# Point mutations in a minibinder against cysteine proteinase inhibitor 1-like

The target is cysteine proteinase inhibitor 1-like, from Cucurbitaceae; the sequence shown may be one domain of it.

Target sequence: MSSSVANAPRQNDALLQGPKDDNIVGGWTPIENVEENSYVQEIGRFAVMEHNKQTGNHLKFLKVTKGWSQVVAGTNYRLILEAVNMAGMIWNYEAVVWDKPWEHSWTLISFIPLLKN

Starting minibinder, the first reference: QFFSKPFRRLKRRLKRKFRRAAARKGGKLSKEELARVMRRFARRERRRASGLSAAERDEVFEEVWLEMYQEFVPQ

Computed backbone of the complex, before any changes:
């Protein structure tokens, strides 16, 4: 699998099912106006911070540019975000975050650098 | 199974918060607005004695989340 950044999609069934298999209400729905959506922008910021914590990386979050959501027990977000990598370059990443709003924190499911076009 | 009085009270209180929020927004809520209502309510409930176990509270939150999503978020 070549880097698989573009093909390193969401955690499939595990992301869709959360704590209960029958909690999935629908498929992935595009999020409109993501750059003006402060809630989604904060989820993207969390994803970068959590990724850095888990891997020792030092990415600097810039913004989420595209995303989809899926209703489960809560919401799964799949986000395309920009961050500055350690080489000082802007790079694109796909992050998947499970958001159960009744819990204290979000859960980072995956974080994958995307191939440069 | 039979739901306890604290369970029913929590469910009713949470649903009321969603319905008030939706009324202020013309009867619809975005997914993000639904999440903000839930987060605020759950944060406050963590400070209260509820008479419910953590698992019972999570069950209320999960049930109401799905119901309110279907009711107020455009499909």
């Amino acid at each position: 699998m070549s880097s698989s950044v573009a093909n390193a999609p969401r955690q499939n069934d595990a992301l869709l099912q959360g704590p209960k298999d029958d909690n999935i209400v629908g498929g992935w729905t595009p999020i409109e106006n993501v750059e003006e959506n402060s809630y989604v922008q904060e989820i993207g910021r969390f994803a970068v911070m959590e990724h850095n914590k888990q891997t020792g990386n030092h990415l600097k979050f810039l913004k989420v540019t595209k995303g989809w959501s899926q209703v489960v027990a809560g919401t799964n977000y799949r986000l395309i975000l920009e961050a500055v990598n350690m080489a000082g370059m802007i790079w694109n990443y796909e992050a998947v975050v499970w958001d159960k709003p009744w819990e204290h924190s979000w859960t980072l499911i995956s974080f994958i650098p995307l191939l440069k076009n | 199974q039979f739901f306890s009085k604290p369970f029913r009270r929590l469910k009713r209180r949470l649903k009321r918060k969603f319905r008030r929020a939706a009324a202020r927004k013309g009867g619809k809520l975005s997914k993000e607005e639904l999440a903000r209502v839930m987060r605020r309510f759950a944060r406050r409930e963590r400070r209260r004695a509820s008479g419910l176990s953590a698992a019972e509270r999570d069950e209320v939150f999960e049930e109401v989340w799905l119901e309110m999503y279907q009711e107020f978020v455009p499909q």

All structures and binding effects described here are computed predictions, not laboratory results.

1. The first variant carried L to R at position 66, in the binder's helix 3. The mutation was predicted to weaken binding, so the reference stayed as it was. Neither the reference nor the variant could be placed on the target with confidence, so no contact can be blamed. The chemical change was large, though: a hydrophobic side chain gave way to a long, positively charged one. A possible inference is that this position does not welcome charge.

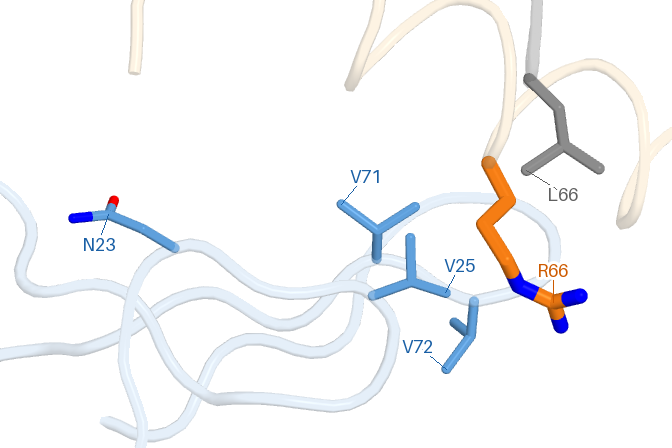
Close-up of L66R, with the old side chain in gray, the new one in orange and target residues N23, V25, V71 and V72 in blue. Dashes in these pictures mark polar contacts in a single prediction; the description keeps to bonds found in a majority of the models.

2. The next variant carried E to D at position 62, also in helix 3 and one turn before L66. The predicted effect was negative, and E62 was kept. D has the same negative charge as E on a side chain one carbon shorter, so a change of charge cannot be the reason. With no reliable placement before or after, the result remains unexplained.

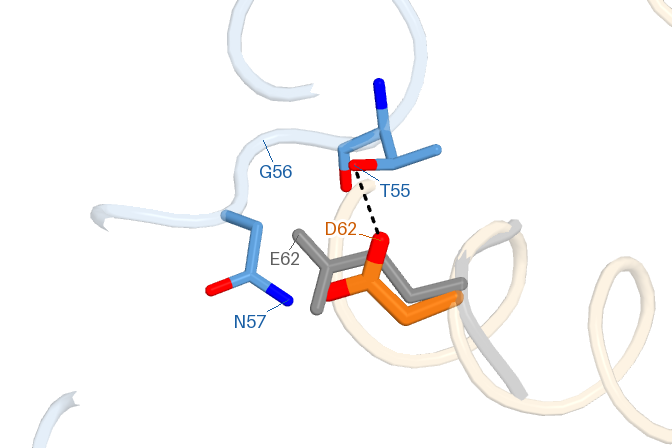
Close-up of E62D, with target residues T55, G56 and N57.

3. Position 66 was changed again, this time L to W. This was predicted to impair binding, and L66 remained in the reference. Unlike R, W is largely hydrophobic, but it is much bulkier than L. Its size may have been unsuitable here, although this is only an inference, since the model gave no trustworthy position for either side chain against the target.

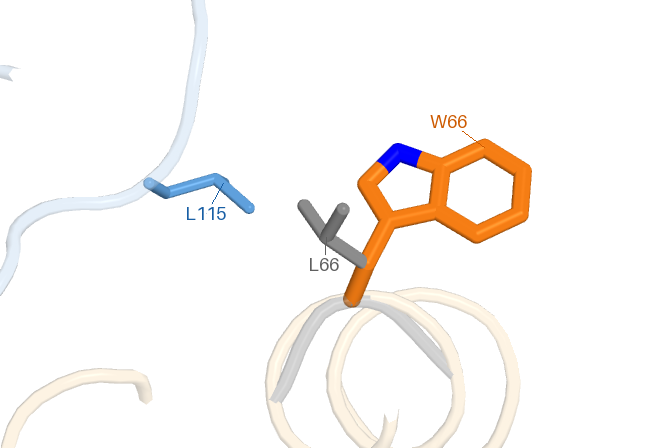
Close-up of L66W, with target residue L115.

4. Two helix 3 mutations were combined in this variant: E to N at position 62 and W to L at position 65. Together they were predicted to be deleterious, and neither was carried forward. The first removed a negative charge; the second replaced a large aromatic side chain with a smaller aliphatic one. Losing the aromatic surface may have contributed, but the pair was tested only as a unit, and the uncertain placement leaves no contacts to compare.

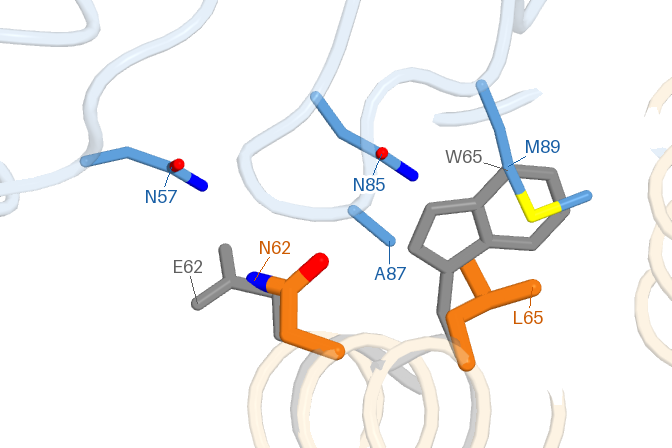
Close-up of E62N and W65L, with target residues N57, N85, A87 and M89.

5. This variant carried M to E at position 38, in the binder's helix 2. It was predicted to weaken binding, and M38 was retained. The mutation put a negative charge where there had been a flexible hydrophobic side chain. A plausible inference is that M38 sits where a charge is unfavorable, but no dependable set of contacts was available to confirm it.

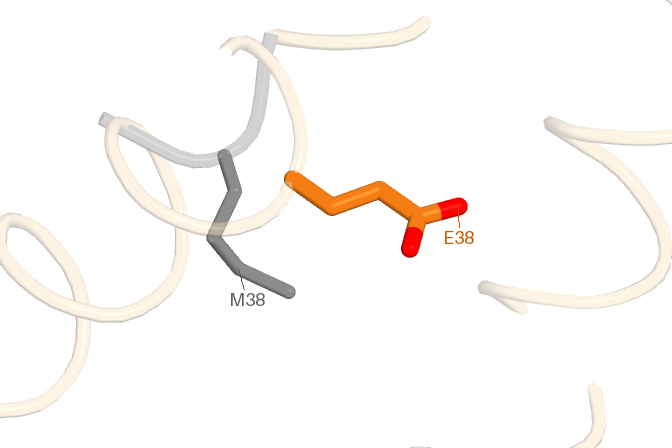
Close-up of M38E, with no target residue close enough to be drawn.

6. R to M at position 46, further along helix 2, came next. The predicted effect was negative, and the reference did not change. A positive charge was exchanged for an uncharged, hydrophobic side chain. Nothing in the models ties either residue to a particular part of the target, so the contacts do not explain the outcome.

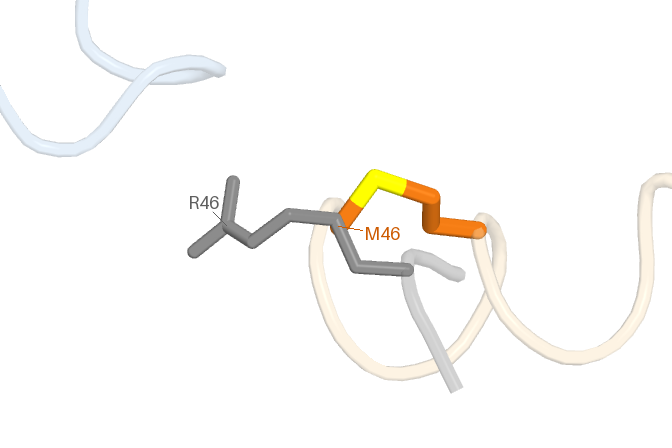
Close-up of R46M, with no target residue close enough to be drawn.

7. In helix 3, position 69 was mutated from Y to K. The variant was predicted to impair binding, so Y69 stayed. K lacks the aromatic ring of Y and adds a positive charge. Either difference could matter, and the loss of aromatic surface is a reasonable guess, but both models were too uncertain to show what Y69 had been touching.

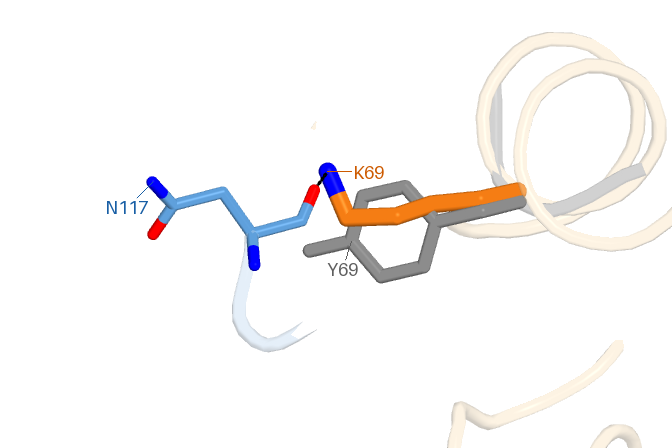
Close-up of Y69K, with target residue N117.

8. Position 66 was then tested with L to Q. This too was predicted to be damaging, and L66 was kept. Q is polar but uncharged, so the result extends the earlier one with R: polarity, even without charge, may be poorly suited to this position. That remains an inference, because the interface was still not resolved with confidence.

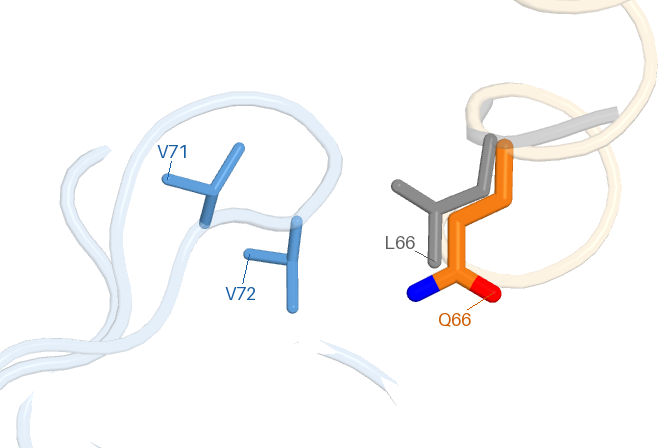
Close-up of L66Q, with target residues V71 and V72.

9. This variant carried E to N at position 32, near the start of helix 2. It was predicted to improve binding, and N32 entered the reference. The mutation removed a negative charge while keeping a polar side chain. The binder could now be placed on the target with confidence, yet N32 itself formed no lasting contact there. The gain therefore cannot be traced to a direct interaction.

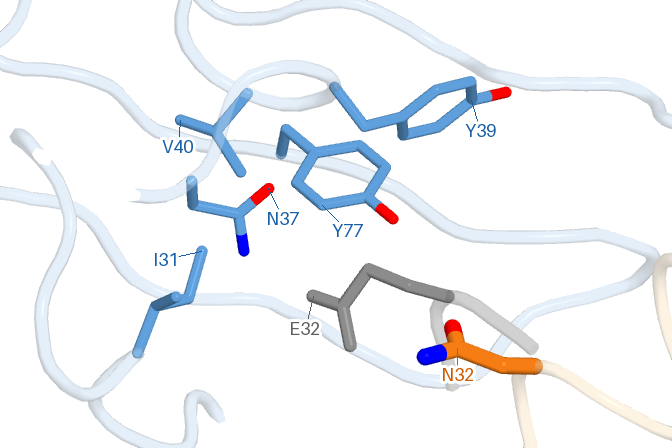
Close-up of E32N, with target residues I31, N37, Y39, V40 and Y77.

10. With N32 in place, L to M was tried at position 66. The mutation was predicted to weaken binding by a large margin, and the reference was unchanged. L66 had packed against the target's N23 and A73; with M66, the confident placement was lost. M is also hydrophobic, so polarity cannot account for the drop. Its different shape and flexibility may matter, but the contacts do not explain so large an effect.

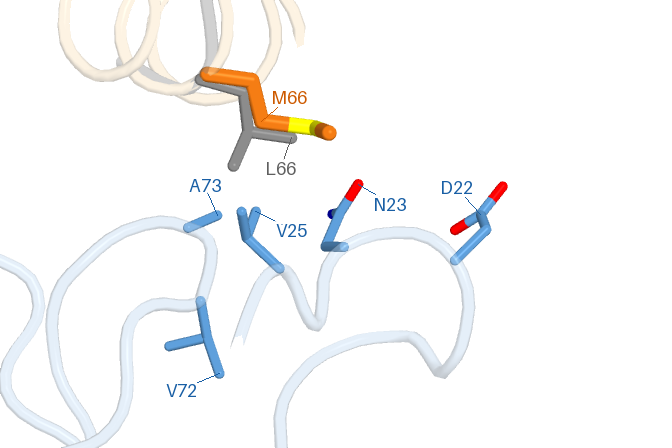
Close-up of L66M, with target residues D22, N23, V25, V72 and A73.

11. Position 62 was changed from E to T. The predicted effect was positive, and T62 joined N32 in the reference. This happened despite visible losses: E62 had formed a salt bridge with the target's K20, hydrogen bonded to N23 and packed on A73 and W102, whereas T62 kept only the A73 contact. L66 also lost its contact with A73. Elsewhere, D58 gained a salt bridge with K100 and a hydrogen bond to W102, and the backbone of R39 hydrogen bonded to H104. These new interactions may have outweighed the lost ones.

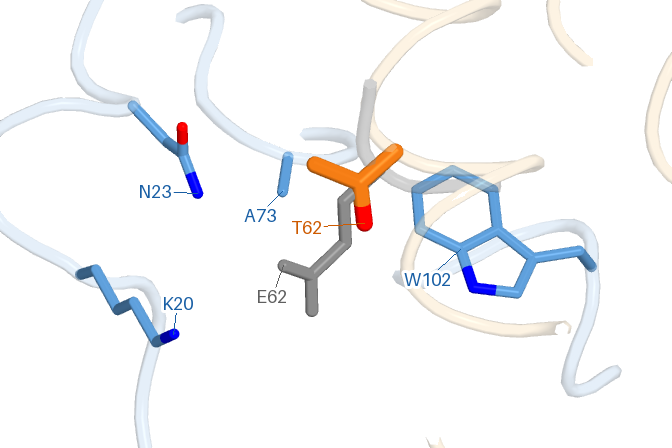
Close-up of E62T, with target residues K20, N23, A73 and W102.

12. Two mutations were made together here: K to R at position 31 in helix 2 and T to S at position 62 in helix 3. The pair was predicted to be strongly deleterious, and K31 and T62 were kept. In the reference, K31 hydrogen bonded to the target's S69 and T62 packed on A73. Neither contact could be confirmed in the variant, whose placement was unreliable. R keeps the positive charge of K, while S lacks the methyl group of T, so lost packing at 62 is one possible cause. The combination does not show which mutation did the harm.

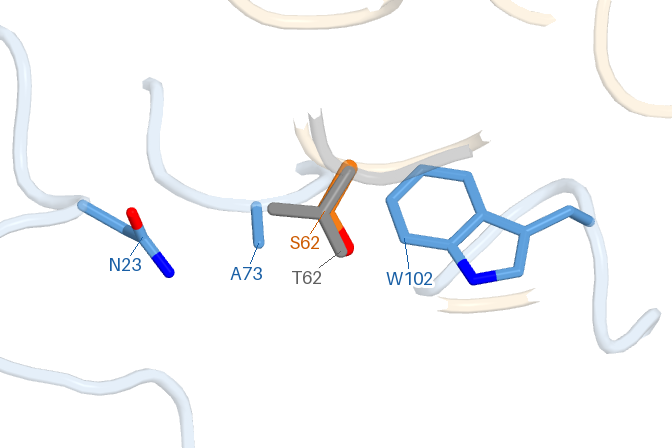
Close-up of T62S, from the variant that also carried K31R, with target residues N23, A73 and W102.

13. Helix 2 received two mutations: K to L at position 31 and V to I at position 37. Together they were predicted to be beneficial, and both were carried forward. K31 had hydrogen bonded to the target's S69; L31 packed on V71 instead. Position 37 had no steady contact with the target before or after, and L66 no longer packed on N23. Hydrophobic contact between L31 and V71 is a likely contributor, but the share due to V37I is unknown.

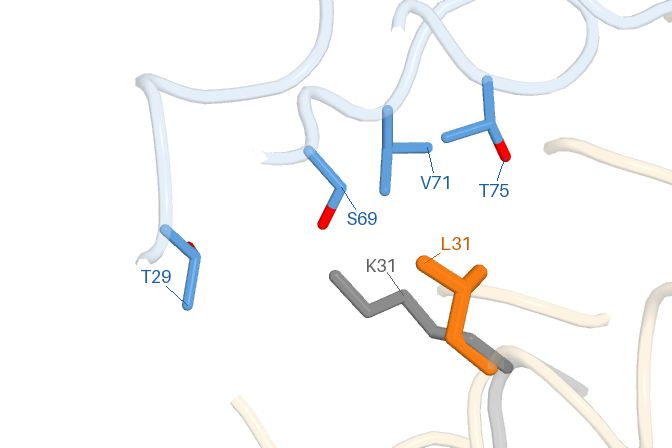
Close-up of K31L, from the variant that also carried V37I, with target residues T29, S69, V71 and T75.

14. Position 32 was mutated from N to F. This was predicted to strengthen binding, and F32 replaced N32 in the reference. N32 had made only slight contact with the target's Y77. F32 packed on I31, N37, Y39, V40 and Y77, a group rich in hydrophobic and aromatic side chains. Nearby, A35 packed on Y39, and R36 both packed on Y39 and hydrogen bonded to S38. The larger, nonpolar aromatic surface of F probably suits this patch.

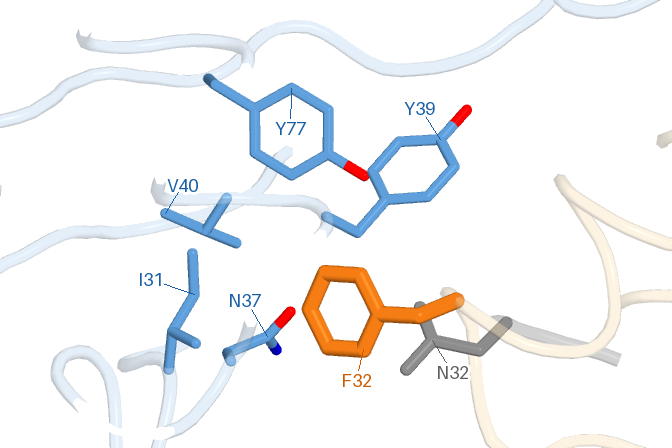
Close-up of N32F, with target residues I31, N37, Y39, V40 and Y77.

15. This variant combined F to Y at position 32 with F to L at position 61, in helix 3. It was predicted to impair binding, and both F residues were retained. Y32 still packed on N37, Y39, V40 and Y77 but no longer on I31, while L61 kept the contact with W102 that F61 had made. The hydrogen bond between R36 and S38 disappeared. The hydroxyl group of Y may be less welcome in this mostly nonpolar patch, but the loss of the F61 ring could be equally responsible.

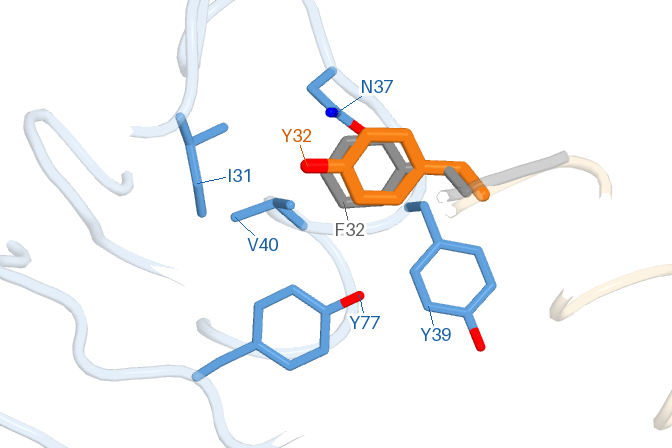
Close-up of F32Y, from the variant that also carried F61L, with target residues I31, N37, Y39, V40 and Y77.

16. Neighboring helix 3 positions were changed together: W to Y at position 65 and L to A at position 66. The predicted effect was negative, so W65 and L66 stayed. W65 had hydrogen bonded to the backbone of the target's V72 and G74 and packed on A73, G74, P101 and W102. Y65 packed on V71, G74, P101 and W102 and hydrogen bonded to T75, but lost the backbone hydrogen bonds. A66 no longer held the N23 contact. L31 shifted from V71 to Y77, and R39 lost its packing on Y39. Reduced side-chain size at both positions may have weakened the fit, with no way to divide the effect.

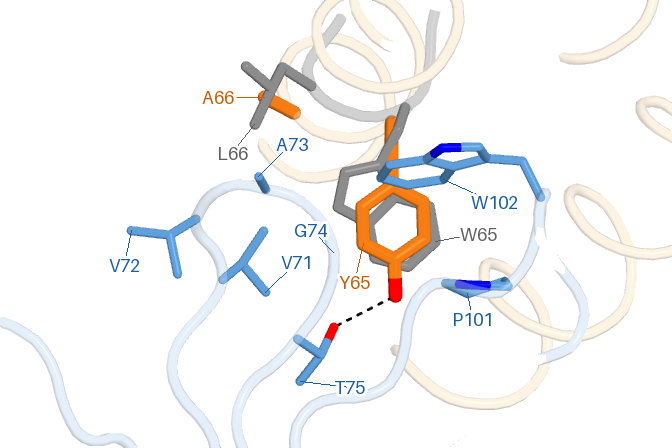
Close-up of W65Y and L66A, with target residues V71, V72, A73, G74, T75, P101 and W102.

17. Here A to Q at position 35, in helix 2, was paired with L to M at position 66. The pair was predicted to weaken binding greatly, and neither mutation was adopted. A35 had packed on the target's Y39 and P101. Q35 hydrogen bonded to T75 and Y77 and kept P101, but lost Y39. M66 held N23 and added V25, while R36 lost both its hydrogen bond to S38 and its packing on Y39. The larger, polar Q may have disturbed the contacts around Y39, though the pair cannot be separated.

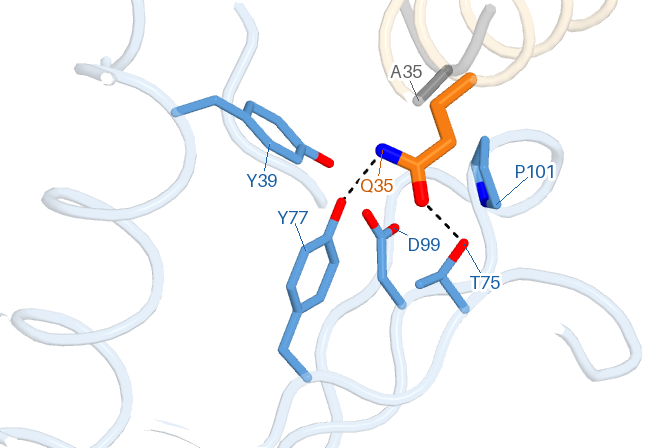
Close-up of A35Q, from the variant that also carried L66M, with target residues Y39, T75, Y77, D99 and P101.

The best design overall was the reference established with F32. It differs from the starting minibinder by K31L, E32F, V37I and E62T, and its predicted improvement over the start is large.

Final minibinder: QFFSKPFRRLKRRLKRKFRRAAARKGGKLSLFELARIMRRFARRERRRASGLSAAERDEVFTEVWLEMYQEFVPQ

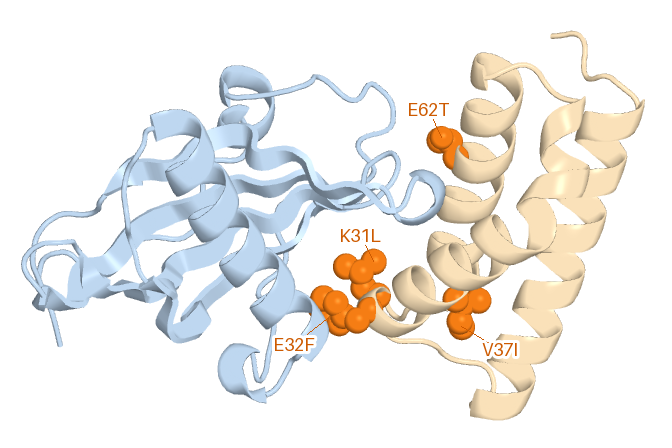
The whole final complex, with the target in pale blue, the binder in pale orange and the side chains that differ from the start as orange spheres.

## What this target wants from a binder

The predictions favor two binder helices that present mainly hydrophobic and aromatic side chains, supported by a few well-placed polar contacts.

In helix 2, position 32 favors F, which covers the target's I31, N37, Y39, V40 and Y77. N was predicted to be better than E there, and F better than N; Y did worse, but only alongside F61L. L at position 31 suits V71, although its benefit was seen only together with V37I. Small A35 fits beside Y39 and P101, and M38 packs on P101 and W102, where a negative charge was predicted to be harmful. R36 and R39 add contacts around S38, Y39, P101 and H104, but neither was mutated.

In helix 3, W65 combines broad packing with hydrogen bonds to the target's backbone; both replacements did worse, each alongside another mutation. F61 packs on W102, and Y69 on V25 and V71. T is favored at position 62 over E, while D did worse than E. N and S appeared only in losing pairs. D58 pairs with K100, although the target's negatively charged E103 lies close by.

Position 66 calls for L. R, W, Q and M were each predicted to be worse on their own, and A was worse in a pair, so hydrophobicity alone is not enough. The predictions advise against placing charge at positions 38 or 66, trimming the aromatic residues, or judging a mutation by its contact count alone: T62 made fewer contacts than E62, yet was predicted to bind better.